# Reviewing an antibody against S-adenosylmethionine decarboxylase proenzyme

The antibody covers a compact, strongly charged surface of the S-adenosylmethionine decarboxylase proenzyme from Pseudomonadota. Two helices and the neighboring loops form most of it. Arginines and lysines dominate, acidic residues sit among them, and a few small or greasy patches offer grip without charge. The heavy chain (HC) and light chain (LC) share this surface.

Target sequence: MDDAKRDPGPTTPTVAVPAFAPGLHLLADFWDCRGLRDAEGIERALRKAADACGATVLAVTLHGFGDTGGITGVALLAESHISIHTWPETGYAALDIFMCGRCDPRRAVPVLETHFAPGRVTVSEHRRG

Starting binder sequence: VH: EVQLQQSGAELVKPGASVKLSCTASGFTFTDSFIHWVKQRPEQGLEWIGRIAPEFGRTKYDPKFQGKATITADTSSNSAYLQLSSLTSEDTAVYYCSRDVDVGGLEYWGQGTLVTVSA VL: DIQMTQSPSSLSASLGGKVTITCKASQDVFYALAWYQHKPGKGPRLLIHYADDLEPGIPSRFSGSGSGRDYSFSISNLEPEDIATYYCLQGRTPSTFGGGTKLEIK

The predicted pose of the binder on its target:
Amino acid sequence: MDDAKRDPGPTTPTVAVPAFAPGLHLLADFWDCRGLRDAEGIERALRKAADACGATVLAVTLHGFGDTGGITGVALLAESHISIHTWPETGYAALDIFMCGRCDPRRAVPVLETHFAPGRVTVSEHRRG
Amino acid sequence: EVQLQQSGAELVKPGASVKLSCTASGFTFTDSFIHWVKQRPEQGLEWIGRIAPEFGRTKYDPKFQGKATITADTSSNSAYLQLSSLTSEDTAVYYCSRDVDVGGLEYWGQGTLVTVSA
Amino acid sequence: DIQMTQSPSSLSASLGGKVTITCKASQDVFYALAWYQHKPGKGPRLLIHYADDLEPGIPSRFSGSGSGRDYSFSISNLEPEDIATYYCLQGRTPSTFGGGTKLEIK
Repeated sequence: MDDAKRDPGPTTPTVAVPAFAPGLHLLADFWDCRGLRDAEGIERALRKAADACGATVLAVTLHGFGDTGGITGVALLAESHISIHTWPETGYAALDIFMCGRCDPRRAVPVLETHFAPGRVTVSEHRRG
Repeated sequence: EVQLQQSGAELVKPGASVKLSCTASGFTFTDSFIHWVKQRPEQGLEWIGRIAPEFGRTKYDPKFQGKATITADTSSNSAYLQLSSLTSEDTAVYYCSRDVDVGGLEYWGQGTLVTVSA
Repeated sequence: DIQMTQSPSSLSASLGGKVTITCKASQDVFYALAWYQHKPGKGPRLLIHYADDLEPGIPSRFSGSGSGRDYSFSISNLEPEDIATYYCLQGRTPSTFGGGTKLEIK
């Protein structure tokens, strides 16, 4: 019986059952943004973005930099995370949105776009696993 | 302390133009949008437009395209609303406002009454 | 262009009662929905933004909810100072006020 080939079965993608995929990871670049120094606003945006995806927020941690007013931080989710780092001096924000397969991280993007009002957006998608 | 100080009331003739000012203090002027809102007693509130002061980028309600021009001067922390080709429909109180986030207009100037009368 | 339909246009309620006002957008506004109180002779006052975030100093008897196109605003335990006109504003660009709701206390 071909089920006796233990070594190639678990490591090969030839199995017809759904492949394990821990989630979808979006990398988003927002240019010419508003609100990049506003920690309270950023926290609200991250929480609403998580809600749009059906995700559960466990904690939000943000840190402000005194020299530029830039913000770095993360919304920790039961389903993974949303992270942000802002450069107010150039109007740029880097975001990443990672969620397991029960949530669709793409739903976070229009919430974040609405909040930051970027002049230019790029988003790349990366399957993890 | 966030404050928005608007210019004084205007009495103007039909067909003329007027330029209203809004001077900000107590926040970094370039961090937020400045919005302009029209208020007529019987017609409620109308959003005119907004400006991102650092880049001068504006957005307008289509009803005000060609009627309103919003500008900003970062050296004086001021935003301006110019209204052209005035008619009686332009008689209103005009507010400037600074947002705290999208749609959240928390800080308001005192309003400027524009009266268009022959 | 996003149109906002605010309902009702007017309503009357008893002191201590509860009222609910709704705004429906023609497109998703992604929680960018705020509620304002407007009294004669004064500028508008922001009560709630981001659909459900109460502004500092606003009593907890004011509340908001909603997502997508459909948003609601409620005042419980009505007090005489709540007599005003209430507006929603959707915060996408171009932004749009609802038509307003005039509240009377009988």

Numbering runs sequentially along each chain, not by an antibody scheme. Structures and binding outcomes alike come from computation, not from the laboratory, so whether any design really binds is unknown.

In the starting model, HC D99 and D101 pair with target R34 and R44, while LC D52 and D53 pair with K48 and R44. HC F33 covers R34 and A117, HC V102 meets T114 and H115, and LC F30 meets P110 and V111. Each step below is compared with the running best, which begins as this design.

## Step 1: LC H49W and LC D52N

Entry for H49W with D52N: relative to the running best, predicted binding deteriorates, and the starting design stays in place. Framework H49 lies against target R44, but W49 hardly reaches it. In CDR-L2, D52 forms a salt bridge with K48, and N52 has no steady partner. The likely reason is charge: asparagine is neutral and cannot replace that ion pair. HC D31 also loses its salt bridge with R37.

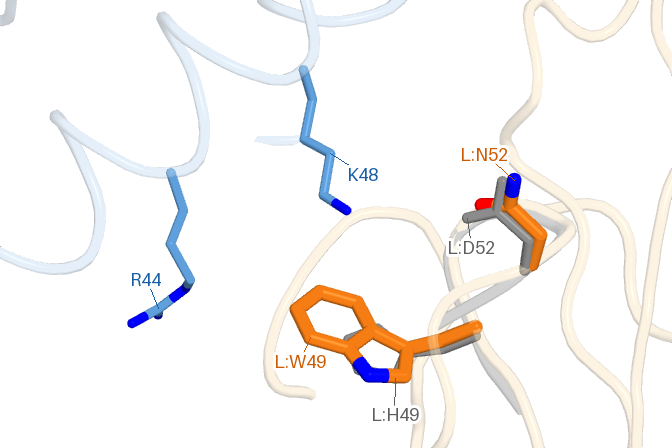
LC H49W and D52N near target R44 and K48, with the old side chains in gray, the new ones in orange and the target's residues in blue. Dashes in these pictures mark polar contacts in a single prediction; the discussion ignores those that don't recur across predictions.

## Step 2: HC D101Y and LC Y50S

The variant D101Y plus Y50S behaves as a compromised binder in the model, so it is set aside. In CDR-H3, D101 has a salt bridge with target R44; Y101 only rests against that arginine. In CDR-L2, Y50 spans R44, K48 and H115 and hydrogen-bonds to H115, whereas S50 just grazes K48. Serine is probably too small to cover what the tyrosine ring covers, though the pair cannot be separated.

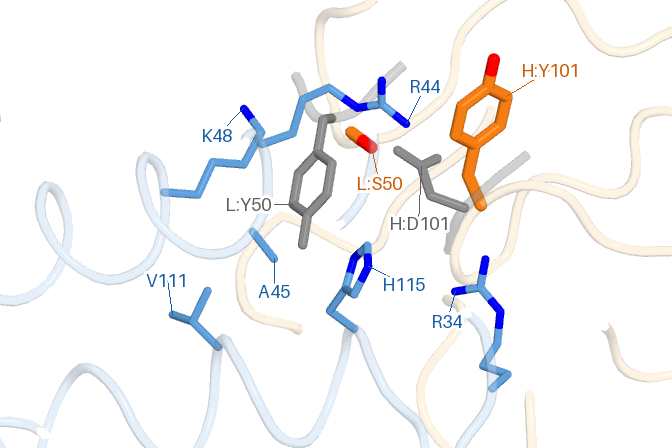
LC Y50S and HC D101Y beside target R34, R44, A45, K48, V111 and H115.

## Step 3: HC D101A and LC R92F

Given D101A and R92F, the model expects diminished binding, and the running best is unchanged. A101 loses the salt bridge with target R44, though its backbone hydrogen-bonds to R34. In CDR-L3, R92 touches T114, while F92 shifts to P110. Other light-chain residues gain contacts with R107, D51 and T114. These apparently do not make up for the lost acid, but R92F may share the blame.

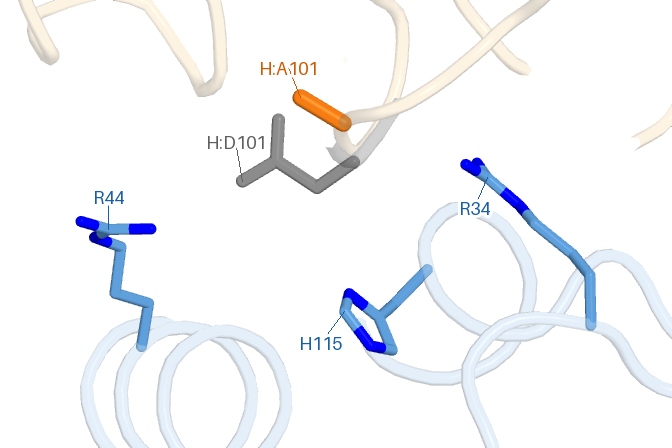
HC D101A near target R34, R44 and H115.

## Step 4: LC D53E and LC R92Y

The variant with D53E and R92Y should bind the target much less tightly than the running best, by prediction, and is not kept. In CDR-L2, E53 keeps its negative charge but lies against target R44 without the salt bridge D53 makes. Y92 retains the contact with T114 and adds a hydrogen bond to it. LC Y50 loses its hydrogen bond to H115. These modest changes do not fully explain so large a drop.

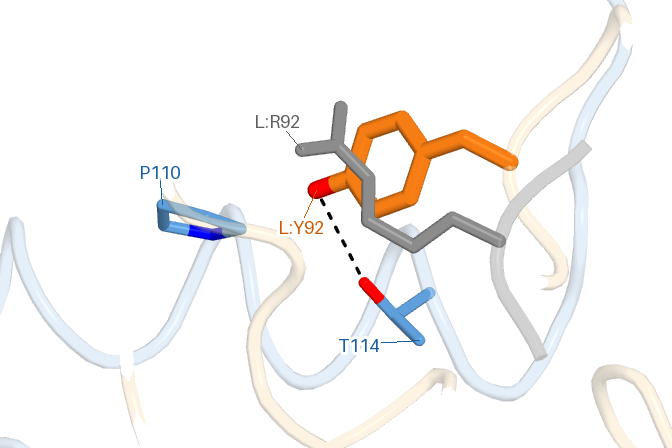
LC R92Y beside target P110 and T114.

## Step 5: HC V102Q and LC F30S

Status of V102Q with F30S: predicted affinity is greatly diminished versus the running best, which remains as it was. In CDR-H3, V102 sits against target T114 and H115; in CDR-L1, F30 covers P110 and V111. The model cannot place Q102 or S30 with confidence, so their new contacts are unknown. Both mutations trade a hydrophobic side chain for a polar one, which plausibly weakens the grip, but neither can be blamed alone.

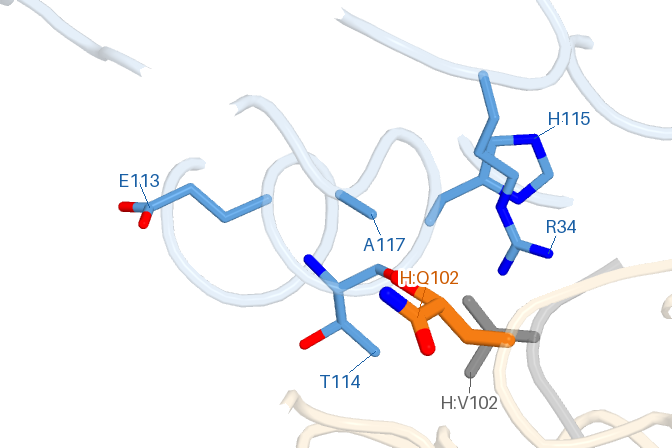
HC V102Q near target R34, E113, T114, H115 and A117.

## Step 6: HC D101P and LC A32S

Entry for D101P with A32S: predicted binding deteriorates relative to the running best, and neither mutation is carried forward. P101 gives up the salt bridge with target R44, touches G35 and makes a backbone hydrogen bond to H115. In CDR-L1, S32 settles against T114, which A32 only skims, and LC D28 gains a salt bridge with R107. Proline's lack of charge is a plausible cost opposite R44.

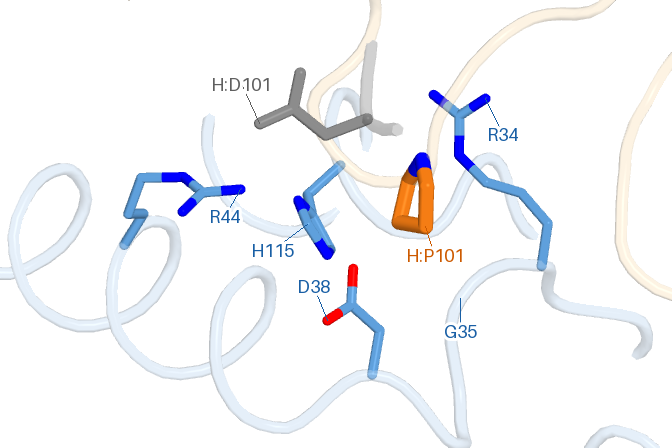
HC D101P among target R34, G35, D38, R44 and H115.

## Step 7: HC V102T and LC Y50A

In the model, V102T plus Y50A behaves as a compromised binder, leaving the running best in place. T102 leaves target T114 and H115 and only brushes R34. A50 keeps a faint touch on K48, losing the broad contact and hydrogen bond of Y50. New salt bridges, HC R57 to D32 and LC D28 to R107, do not rescue the design. Alanine's small size is a likely contributor.

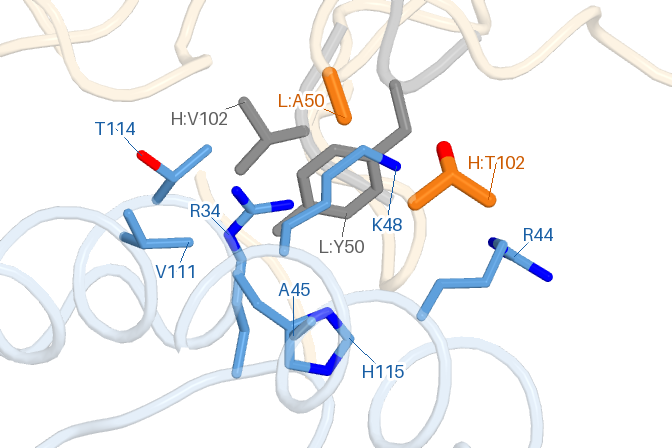
LC Y50A and HC V102T near target R34, R44, A45, K48, V111, T114 and H115.

## Step 8: HC E54R and HC V100K

Given E54R and V100K, the model expects improved binding, and this pair becomes the running best. In CDR-H2, E54 has no steady target contact; the side chain of R54 hydrogen-bonds to the backbone of target P88 and E89. In CDR-H3, V100 has slight contact with R34 and D38, and K100 has none that lasts. Swapping a negative charge for a positive one near acidic E89 may help, though the two mutations are not separated.

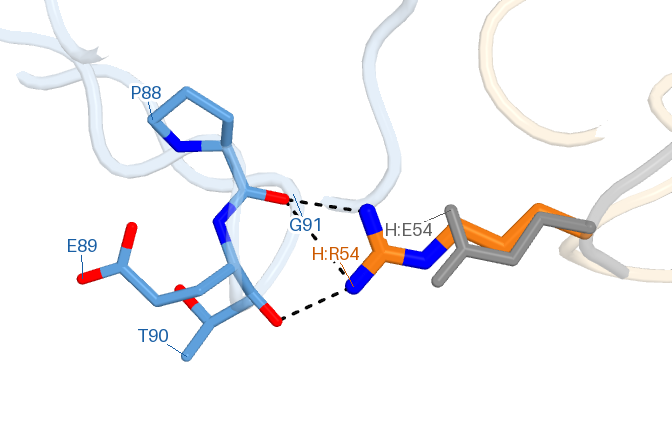
HC E54R near target P88, E89, T90 and G91.

## Step 9: HC D99Q and HC D101Q

The variant with D99Q and D101Q should bind the target far less tightly than the running best, according to the model, and is dropped. D99 has a salt bridge with target R34, and D101 has one with R44. Q99 finds no steady partner, while Q101 hydrogen-bonds to D38. Glutamine is polar but uncharged, so the loss of two ion pairs plausibly accounts for much of the fall.

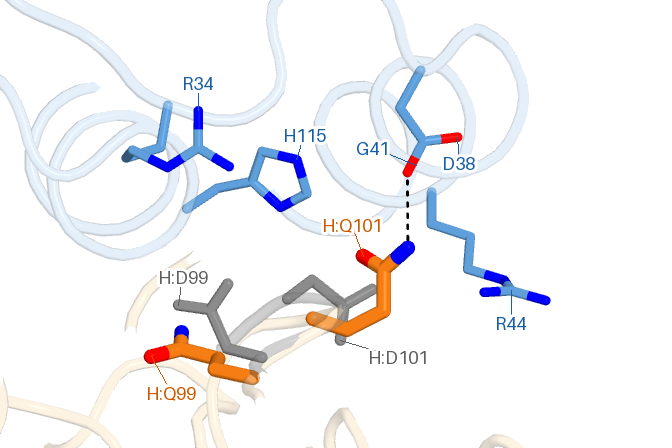
HC D101Q and D99Q beside target R34, D38, G41, R44 and H115.

## Step 10: HC D31S and HC R57Q

Status of D31S with R57Q: predicted affinity is diminished versus the running best, so both original residues stay. In CDR-H1, D31 pairs with target R37, but S31 makes no lasting contact. In CDR-H2, the R57 side chain hydrogen-bonds to the backbone of D32 and A117 and rests on G119; Q57 only grazes G119. Glutamine is shorter and uncharged, a plausible handicap here.

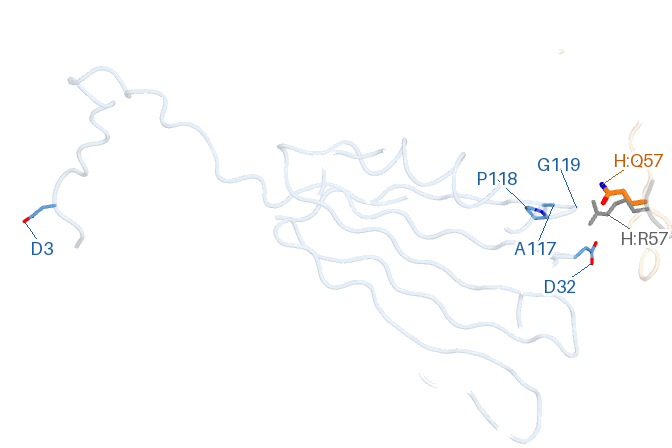
HC R57Q near target D3, D32, A117, P118 and G119.

## Step 11: HC R50F and HC R54S

Entry for R50F with R54S: predicted binding is about the same as the running best, which is retained. In CDR-H2, F50 gives up a salt bridge with target D3, and S54 gives up the hydrogen bonds to the backbone of P88 and E89. Meanwhile, HC F33 reaches C33 and HC R57 pairs with D32. These gains may offset the losses, so the R54 contacts do not look indispensable.

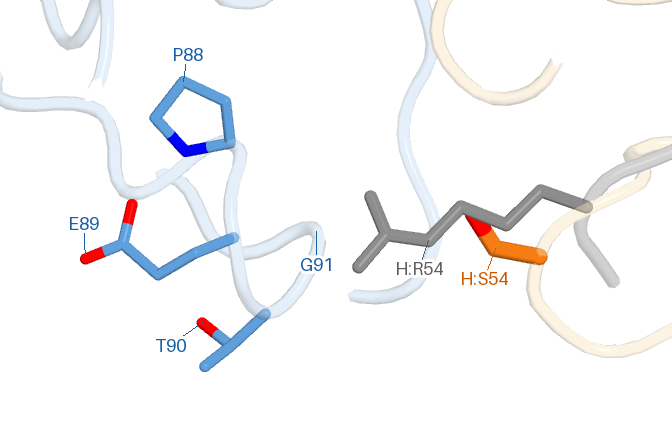
HC R54S beside target P88, E89, T90 and G91.

## Step 12: HC R54E and LC F30Y

The variant R54E plus F30Y behaves as a compromised binder by prediction, and the running best stands. E54 loses the hydrogen bonds to the backbone of target P88 and E89. Y30 still covers P110 and V111, as F30 does. HC F55 also loses its contact with D32. An acid near E89 is a plausible liability, but the added hydroxyl at LC position 30 cannot be cleared.

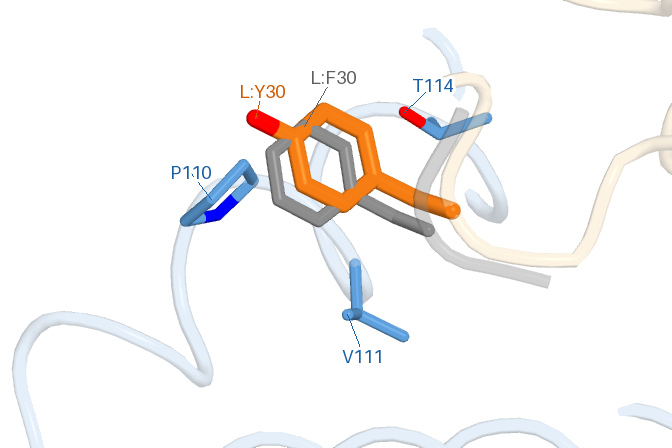
LC F30Y near target P110, V111 and T114.

## Step 13: HC F33L and HC D101E

Given F33L and D101E, the model expects improved binding, and both mutations enter the running best. L33 keeps its hold on target R34 but not on A117. E101 preserves the salt bridge with R44 and adds contact with H115, despite sitting near acidic D38. LC H49 and D53 lose their contacts with R44. Glutamate's extra length, with the charge intact, may explain the gain, though F33L could contribute.

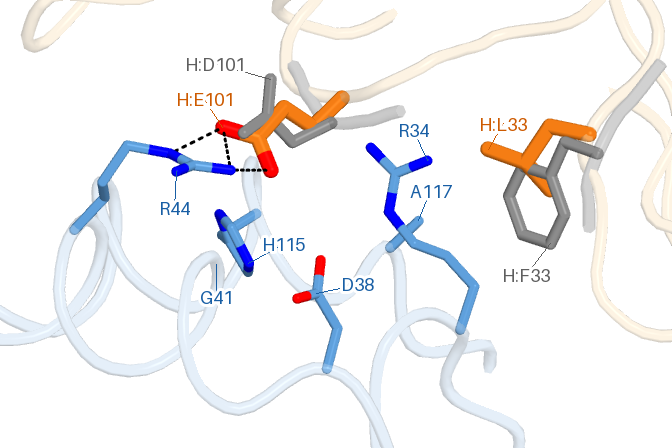
HC D101E and F33L among target R34, D38, G41, R44, H115 and A117.

## Step 14: HC V102S and LC Y31F

The variant with V102S and Y31F should bind the target more tightly than the running best, by prediction, and replaces it. V102 lies against target T114 and H115; the S102 side chain instead hydrogen-bonds to the backbone of H115. In CDR-L1, F31 keeps every contact of Y31 with K48, D51 and A52, so the hydroxyl seems dispensable. HC L33 also regains A117. The new hydrogen bond may help, but the credit remains shared.

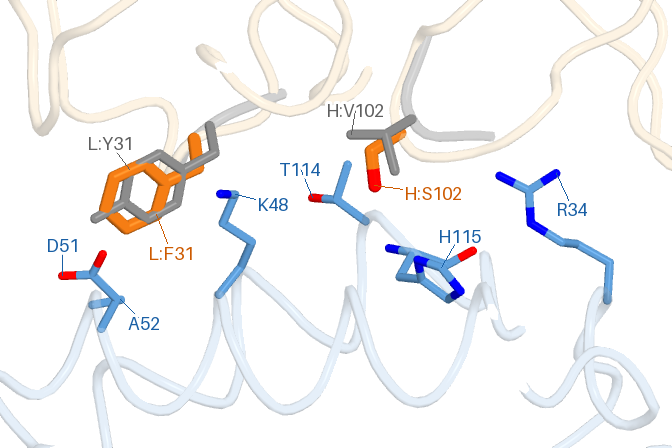
LC Y31F and HC V102S near target R34, K48, D51, A52, T114 and H115.

## Step 15: HC R57M and LC A32N

Status of R57M with A32N: predicted affinity falls far below that of the running best, which is kept. M57 touches target D32 but loses the hydrogen bonds to the backbone of D32 and A117 and the contact with G119. N32 gains contact with T114. Methionine's uncharged, nonpolar side chain cannot replace arginine's polar contacts, a likely part of the loss.

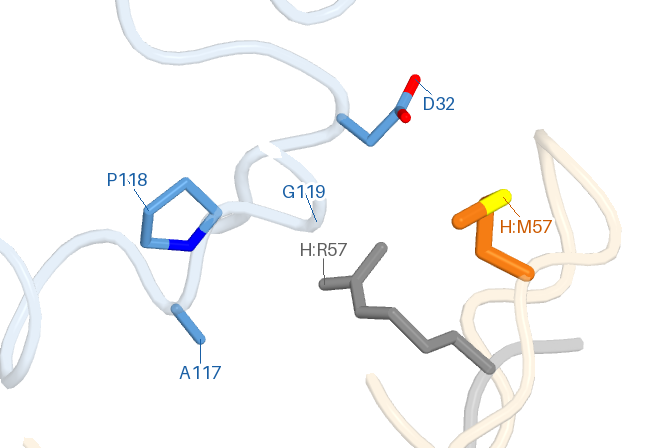
HC R57M beside target D32, A117, P118 and G119.

## The resulting design

The overall best is the design from step 14, predicted to bind far better than the start. It carries HC F33L, E54R, V100K, D101E and V102S, plus LC Y31F.

Final binder sequence: VH: EVQLQQSGAELVKPGASVKLSCTASGFTFTDSLIHWVKQRPEQGLEWIGRIAPRFGRTKYDPKFQGKATITADTSSNSAYLQLSSLTSEDTAVYYCSRDKESGGLEYWGQGTLVTVSA VL: DIQMTQSPSSLSASLGGKVTITCKASQDVFFALAWYQHKPGKGPRLLIHYADDLEPGIPSRFSGSGSGRDYSFSISNLEPEDIATYYCLQGRTPSTFGGGTKLEIK

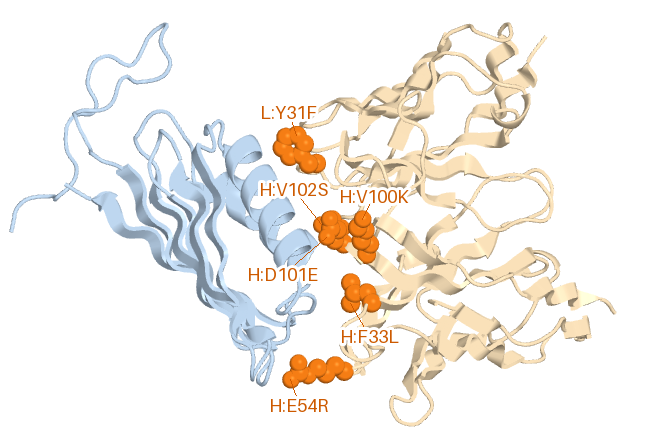
The whole final complex, with the target in pale blue, the binder in pale orange and the side chains that differ from the start as orange spheres.

## What this target wants from a binder

The predictions favor acids facing the target's basic helix and loop. HC position 101 gives the clearest pattern: glutamate is in the best design, while tyrosine, alanine, proline and glutamine all appear in weaker ones. HC D99 opposite R34 and LC D52 opposite K48 also look worth keeping, though each was tested only alongside another mutation.

HC R57 appears valuable for its polar reach to D32 and A117; glutamine and methionine both accompany losses. At HC 54, arginine or serine looks preferable to glutamate. HC 102 is subtler: serine joins a gain, while threonine and glutamine join losses, so polarity alone is no guide.

On the light chain, the predictions favor a broad aromatic at position 50, where serine and alanine both accompany losses, and phenylalanine at 30 and 31. At 32, small alanine is the safer choice, since serine and asparagine gain contact with T114 yet come with weaker designs. Contact alone is therefore a poor guide. Because every step pairs two mutations, these preferences remain provisional until each is tested singly.